Sequence edits to a minibinder against a ubiquitin-like domain

The starting design was a 63-residue minibinder modelled against a ubiquitin-like domain-containing protein from Pancrustacea.

Target sequence: MSVYLMLRRMKITMFTDATESTKVSELKRIIQGLTKVEPDNQRLLTEDNRVMEDDCPLSDYGLTSATAKAQSPASLSLAFRMGKWRI

Starting design: EREAERLLAAIARSRGLTLRVERRGDHVPYVLEVGRTLIVVDEDASPAVIRAATEEFARLVSQ

In silico complex, binder last:
Amino acid sequence: MSVYLMLRRMKITMFTDATESTKVSELKRIIQGLTKVEPDNQRLLTEDNRVMEDDCPLSDYGLTSATAKAQSPASLSLAFRMGKWRI
Amino acid sequence: EREAERLLAAIARSRGLTLRVERRGDHVPYVLEVGRTLIVVDEDASPAVIRAATEEFARLVSQ
């Protein structure tokens, strides 16, 4: 079941889709393809600033087809490590 | 396959904006610049993802 995401960092909004069972680590590899930043240098946060763990599925963070729709995608924050974590 | 690029290019052209093709790796994301904001879509994006991005793009250009 598809989930639709806006991934926001600074002035960038990235649009992608995934599934409820997609692991956070897999999403970081999609982001790697878009940004060329290694997953180990990425941190994803939920809207309420919860750091998302690599081996957890998106559904663990309430990201489901019912909450993350194409016409109303879920927003996540993205930070890159550049010496220190930056959002 | 290239419908996303054509649609995004048409929108950018009609609004006087630039569609950029960013860095190469395994995929070449499409980048639209709207004011100080960048919207990024994978070249293989599904129609639903393309629609979501174009709706956000339209929202931003209405600022």
């Amino acid at each position: 079941m598809s989930v639709y995401l806006m991934l926001r960092r600074m002035k960038i909004t990235m649009f992608t889709d995934a599934t409820e069972s997609t692991k956070v680590s897999e999403l970081k590899r999609i982001i790697q393809g878009l940004t060329k930043v290694e997953p180990d240098n990425q941190r994803l946060l939920t809207e309420d600033n919860r750091v998302m763990e690599d081996d957890c599925p998106l559904s663990d963070y309430g990201l489901t087809s019912a909450t993350a729709k194409a016409q109303s995608p879920a927003s996540l924050s993205l930070a890159f490590r550049m010496g220190k974590w930056r959002i | 396959e290239r419908e996303a690029e054509r649609l995004l290019a048409a929108i950018a052209r009609s609004r006087g904006l630039t569609l950029r093709v960013e860095r190469r790796g395994d995929h070449v994301p499409y980048v639209l610049e709207v004011g100080r904001t960048l919207i990024v879509v994978d070249e293989d994006a599904s129609p639903a993802v393309i629609r979501a991005a174009t709706e956000e793009f339209a929202r931003l250009v209405s600022q």

The binder's third strand paired with a target strand, with Leu38 and Val40 making backbone hydrogen bonds to target Lys11, Thr13 and Phe15. Its second helix lay across target Tyr4 and Phe15 through Asp17. All structures and effects reported here were computed, not measured. Each variant was compared with the parent sequence, the best design at that point.

1. In the p.Arg36Tyr variant, the predicted bond with the target was about as strong as in the parent sequence. Binder Arg36, in a loop, had rested against the like-charged target Lys11. Removing that pairing brought no evident benefit, and the variant could not be placed reliably. The edit was not kept.

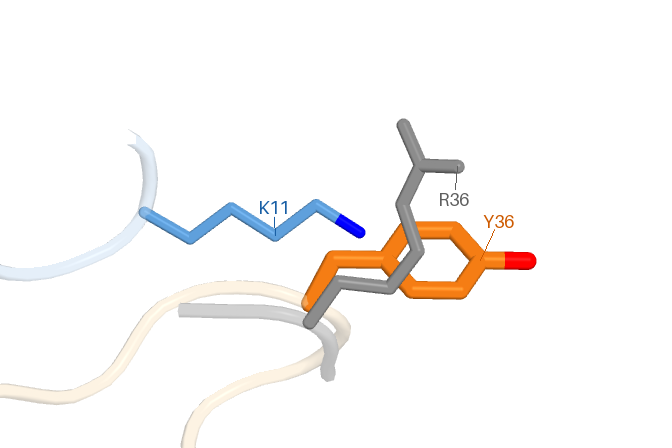
Close-up of p.Arg36Tyr with target Lys11, showing the old side chain in gray, the new one in orange and the target in blue. Only one of the repeated predictions is pictured each time, with dashes for its possible hydrogen bonds; the description keeps to bonds found in a majority of the models.

2. Bearing p.Asp26Glu, the binder was predicted to bind with essentially unchanged strength. This loop residue had only grazed target Lys36, and the edit lengthened it without altering its charge. The variant's placement was uncertain, and Asp26 stayed.

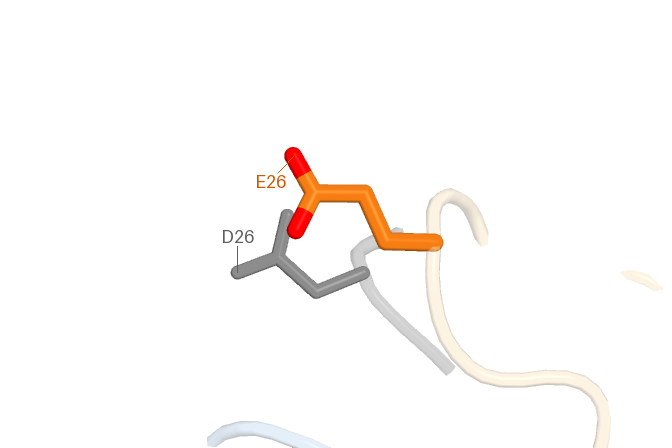
Close-up of p.Asp26Glu, with no target residue near enough to be drawn.

3. In the p.Ala53Asn variant, predicted recognition of the target was poorer than in the parent sequence. Binder Ala53, in the second helix, had packed against target Phe15. No dependable pose emerged, but a larger amide may have fitted badly beside that ring. Ala53 was retained.

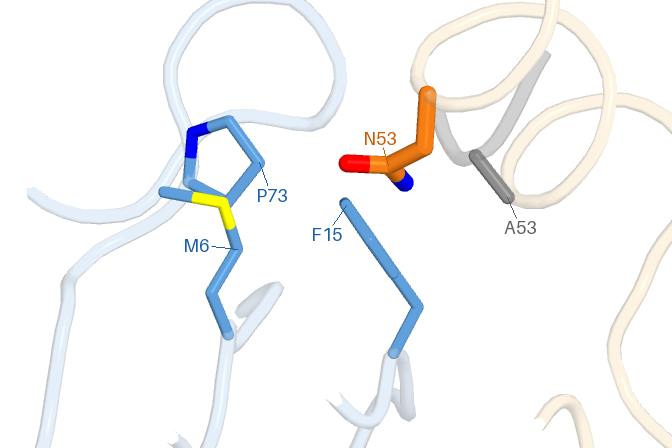
The p.Ala53Asn variant overlaid on the parent pose, with target Met6, Phe15 and Pro73.

4. The p.Leu38Phe edit yielded a binder expected to grip the target about as firmly as the parent sequence. Phenylalanine preserved the backbone bonds to target Lys11 and Thr13 and the packing on Ile12, although binder Arg36 lost contact with target Lys11. The extra bulk appeared tolerated but unrewarded, and was not adopted.

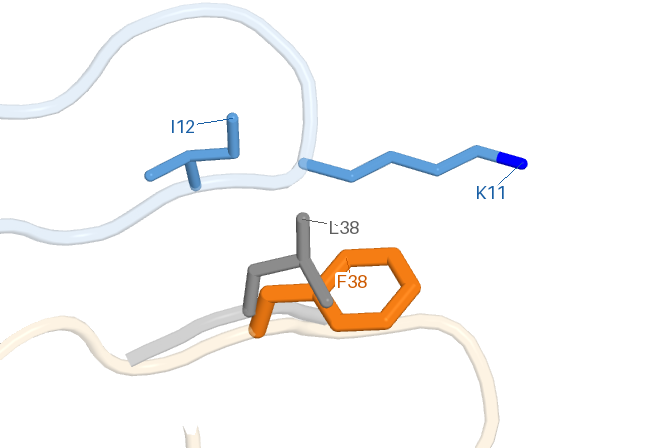
Close-up of p.Leu38Phe with target Lys11 and Ile12.

5. In the variant combining p.Thr37Glu, p.Val49Ala and p.Phe57Ala, the predicted bond was far stronger. On the pairing strand, Glu37 packed against the oppositely charged target Lys11, which threonine had only brushed. In the helix, Ala49 largely gave up valine's packing on target Tyr4, Phe15, Thr16 and Asp17, while position 57 had no steady contact before or after. Binder Arg24 also reached target Lys36, and binder Ser46 gained a backbone hydrogen bond with target Asp17. No single edit could be credited, and all three entered the parent sequence.

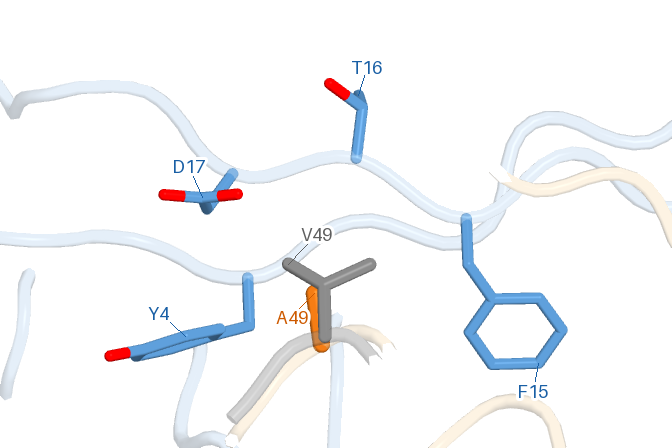
Close-up of p.Val49Ala with target Tyr4, Phe15, Thr16 and Asp17.

6. Bearing p.Leu38Ile, p.Val41Phe and p.Ala49Phe, the binder was predicted to bind much less strongly. Ile38 kept its backbone bonds but no longer packed on target Ile12. Phe41 pressed on target Phe15, and Phe49 spread across target Tyr4, Phe15, Thr16, Ala70 and Pro73. Binder Glu37 gained a salt bridge with target Arg8, but binder Asp42 left target Leu34 and binder Arg24 left target Lys36. The added rings may have shifted the binder, though the edits could not be separated. None was kept.

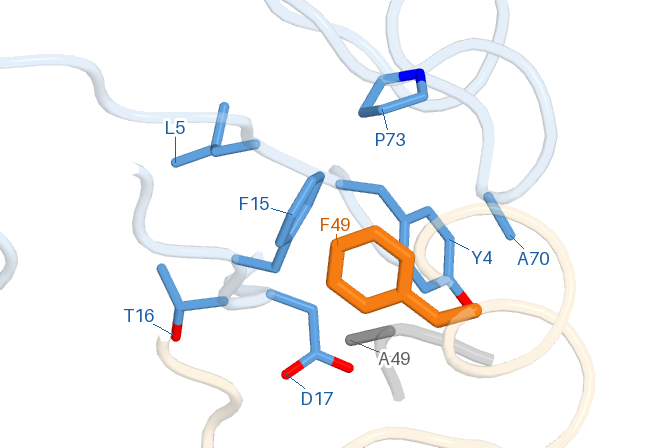
Close-up of p.Ala49Phe with target Tyr4, Leu5, Phe15, Thr16, Asp17, Ala70 and Pro73.

7. In the p.Glu55Arg variant, predicted recognition improved over the parent sequence. Glutamate at this helix position had made no lasting contact. The longer arginine reached a target loop, hydrogen-bonding to the Ala70 backbone and lying against Gln71, which plausibly explained the gain. Binder Arg24 also lost its like-charge pairing with target Lys36. The edit was carried forward.

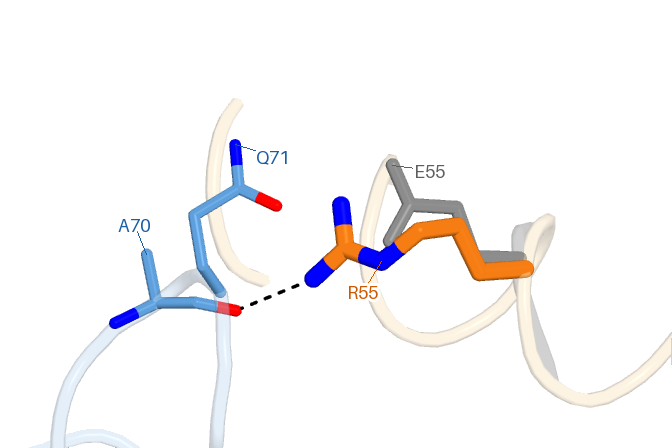
Close-up of p.Glu55Arg with target Ala70 and Gln71.

8. The p.Ala53Leu edit yielded a binder expected to grip far less firmly. Leucine still touched target Phe15, and binder Ala49 now packed on target Tyr4, but binder Arg55 lost its bond to target Ala70. Since asparagine had also fared poorly here, size seemed the likely problem, perhaps by displacing the helix. Ala53 remained.

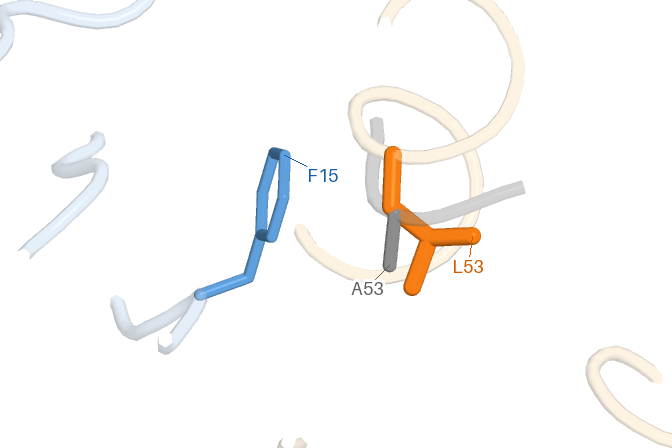
Close-up of p.Ala53Leu with target Phe15.

9. In the variant with p.Ile39His, p.Val40Ile and p.Ala45Ser, the predicted bond was much weaker. Binder Ile39 and Val40 had packed on target Phe15 and Met14, respectively, while loop residue Ala45 had skimmed target Asp17. Altering two neighbours in the pairing strand may have disturbed it, but without a reliable pose the cause was unresolved. The edits were discarded.

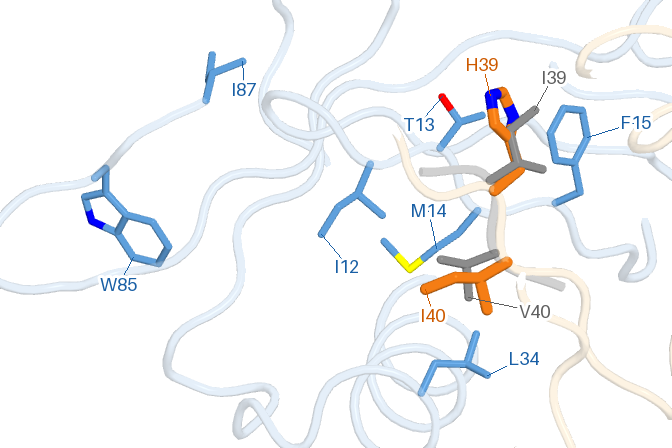
Close-up of p.Val40Ile and p.Ile39His with target Ile12 through Phe15, Leu34, Trp85 and Ile87.

10. Bearing p.Glu37Gln, the binder was predicted to bind about as strongly as the parent sequence. Glutamine packed on target Lys11, which glutamate only grazed in the current parent model. A negative charge therefore seemed dispensable here, although Glu37 stayed.

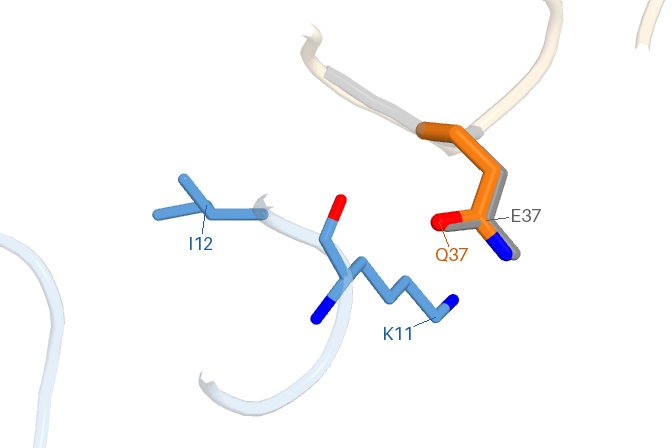
Close-up of p.Glu37Gln with target Lys11 and Ile12.

11. In the variant with p.Glu37His, p.Ile50Leu and p.Arg55Glu, predicted recognition was far poorer. Binder Glu37 had lightly touched target Lys11, and helix residue Ile50 had no steady contact. Removing Arg55, which had engaged target Ala70 and Gln71, reversed an earlier gain and probably contributed. The variant had no trustworthy pose and was set aside.

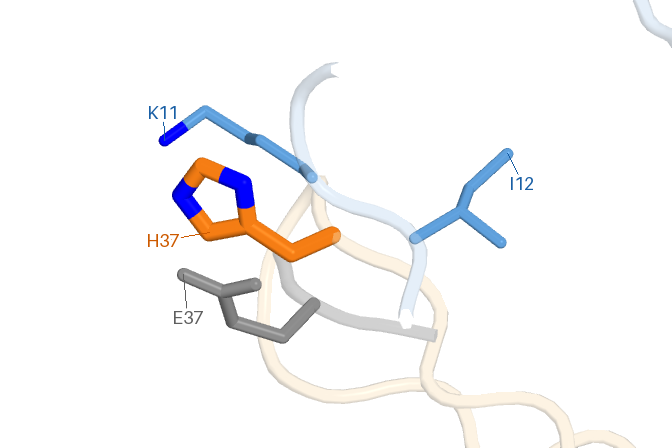
The variant overlaid on the parent pose at p.Glu37His, with target Lys11 and Ile12.

12. The p.Pro29Leu edit yielded a binder expected to grip more firmly than the parent sequence. In the second strand, proline had packed on target Leu34, whereas leucine covered both Leu34 and the terminal Ile87. Binder Arg24 also settled against target Ile87 and hydrogen-bonded to its backbone. Wider hydrophobic contact, and perhaps a more regular strand, could explain the gain. Leu29 joined the parent sequence.

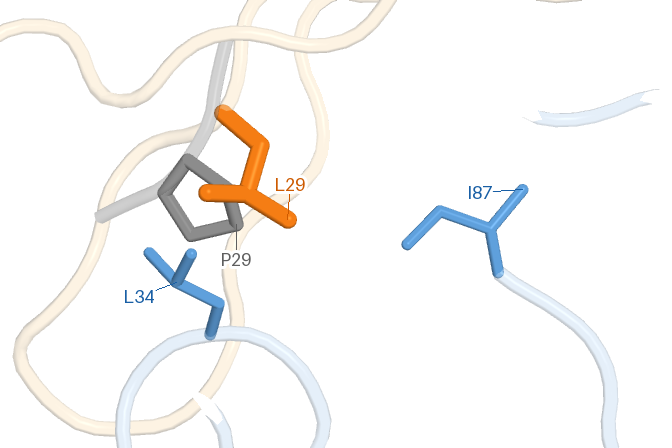
Close-up of p.Pro29Leu with target Leu34 and Ile87.

13. In the p.Val40Ser variant, the predicted bond was far weaker. Serine maintained the backbone bonds to target Thr13 and Phe15 but lost valine's packing on Met14, and binder Arg24 let go of target Ile87. Strand pairing thus appeared to need support from a nonpolar side chain here. Val40 was retained.

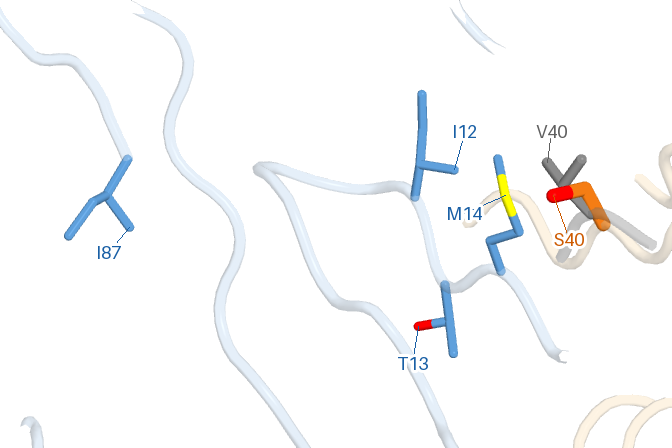
Close-up of p.Val40Ser with target Ile12, Thr13, Met14 and Ile87.

14. Bearing p.Glu56Pro, the binder was predicted to bind much less strongly. Binder Glu56 had formed a salt bridge with target Arg8 and packed on Phe15. Proline removed the charge and could have distorted the helix, but the uncertain pose left these effects unresolved. The edit was dropped.

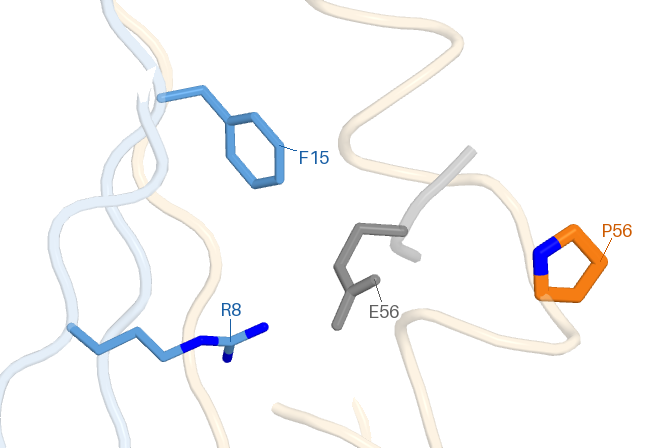
The p.Glu56Pro variant overlaid on the parent pose, with target Arg8 and Phe15.

15. In the p.Ala53Ser variant, predicted recognition was about equal to that of the parent sequence. Serine preserved the contact with target Phe15, and binder Arg55 added a hydrogen bond to target Gln71. Set beside asparagine and leucine, this suggested that small size mattered more than polarity. Ala53 stayed.

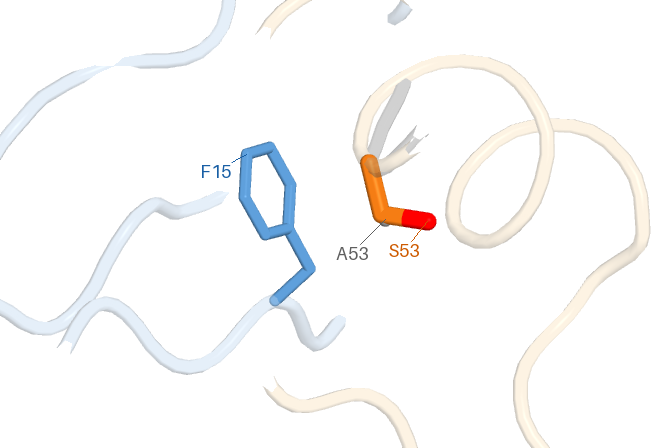
Close-up of p.Ala53Ser with target Phe15.

16. The p.Val41Ile edit yielded a binder expected to grip less firmly. Both residues at this strand position made only glancing contact with target Phe15, so the contacts did not explain the decline. The edit was not kept.

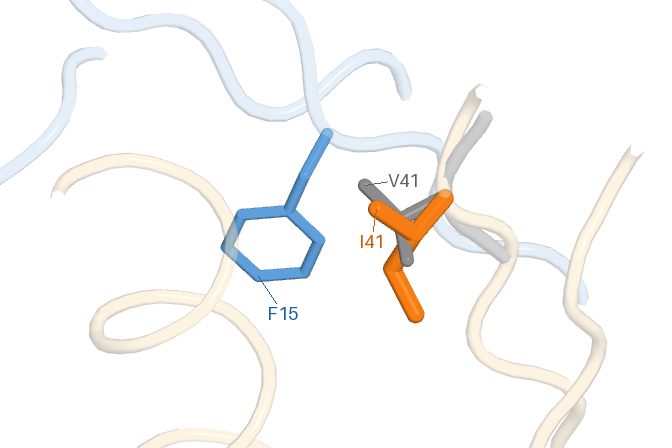
Close-up of p.Val41Ile with target Phe15.

17. In the p.His27Glu variant, the predicted bond was weaker than in the parent sequence. Histidine, in the second strand, had rested on the target helix at Gly33 and Leu34, whereas glutamate touched only Gly33. Binder Arg24 lost its hold on target Ile87, although binder Arg55 gained a hydrogen bond to target Gln71. A carboxylate probably suited this nonpolar surface less well than a ring, and His27 remained.

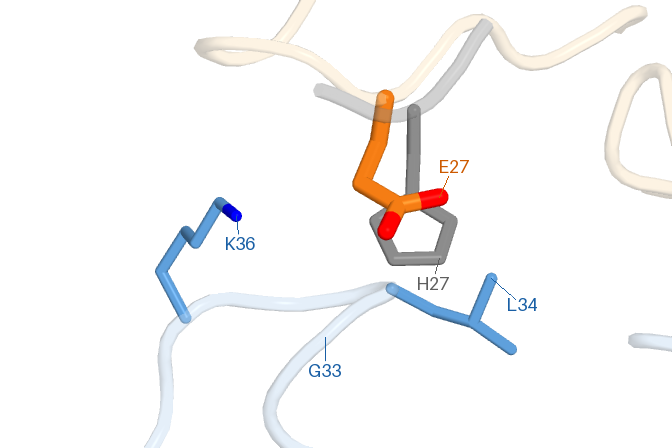
Close-up of p.His27Glu with target Gly33, Leu34 and Lys36.

18. Bearing p.Ala49Val, the binder was predicted to bind more strongly. The restored valine packed on target Tyr4, Phe15, Thr16 and Asp17, a patch alanine had scarcely reached, though binder Arg24 lost its hydrogen bond to target Ile87. Better filling probably explained the gain, suggesting that variant 5 had improved despite its alanine at this position. The edit was adopted.

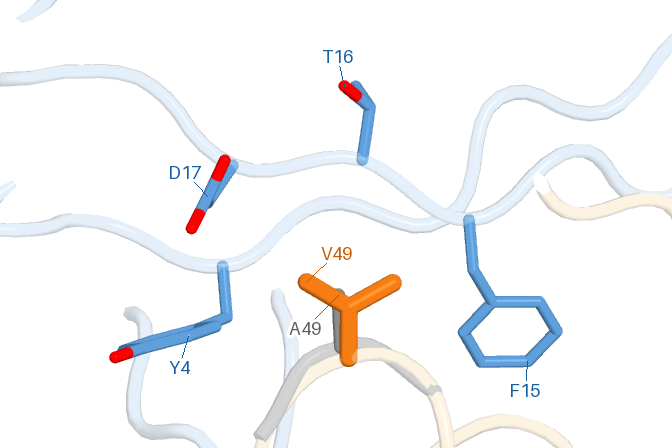
Close-up of p.Ala49Val with target Tyr4, Phe15, Thr16 and Asp17.

Variant 18 was the best design overall, with a confidently modelled interface and predicted binding far stronger than at the start. Its net edits were p.Pro29Leu, p.Thr37Glu, p.Glu55Arg and p.Phe57Ala.

Final design: EREAERLLAAIARSRGLTLRVERRGDHVLYVLEVGRELIVVDEDASPAVIRAATREAARLVSQ

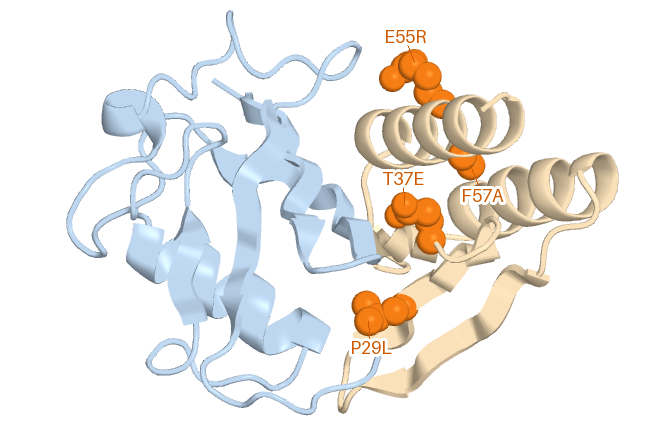
The final complex, with the target in pale blue, the binder in pale orange and side chains differing from the start as orange spheres.

For this target, the predictions favored a binder strand paired through positions 38 and 40, with leucine or phenylalanine at 38 against target Ile12 and valine at 40 against target Met14. Target Phe15 was surrounded by binder Ile39, Val49, Ala52, Ala53 and Glu56. Valine was preferred to alanine at 49, while 53 called for a residue as small as alanine or serine. At the edges, the predictions favored Leu29 against target Leu34 and Ile87, His27 beside the target helix, Arg55 reaching target Ala70 and Gln71, and Glu56 opposite target Arg8. They weighed against larger side chains at binder positions 41 and 53, serine at 40, glutamate at 27 or 55, and proline at 56.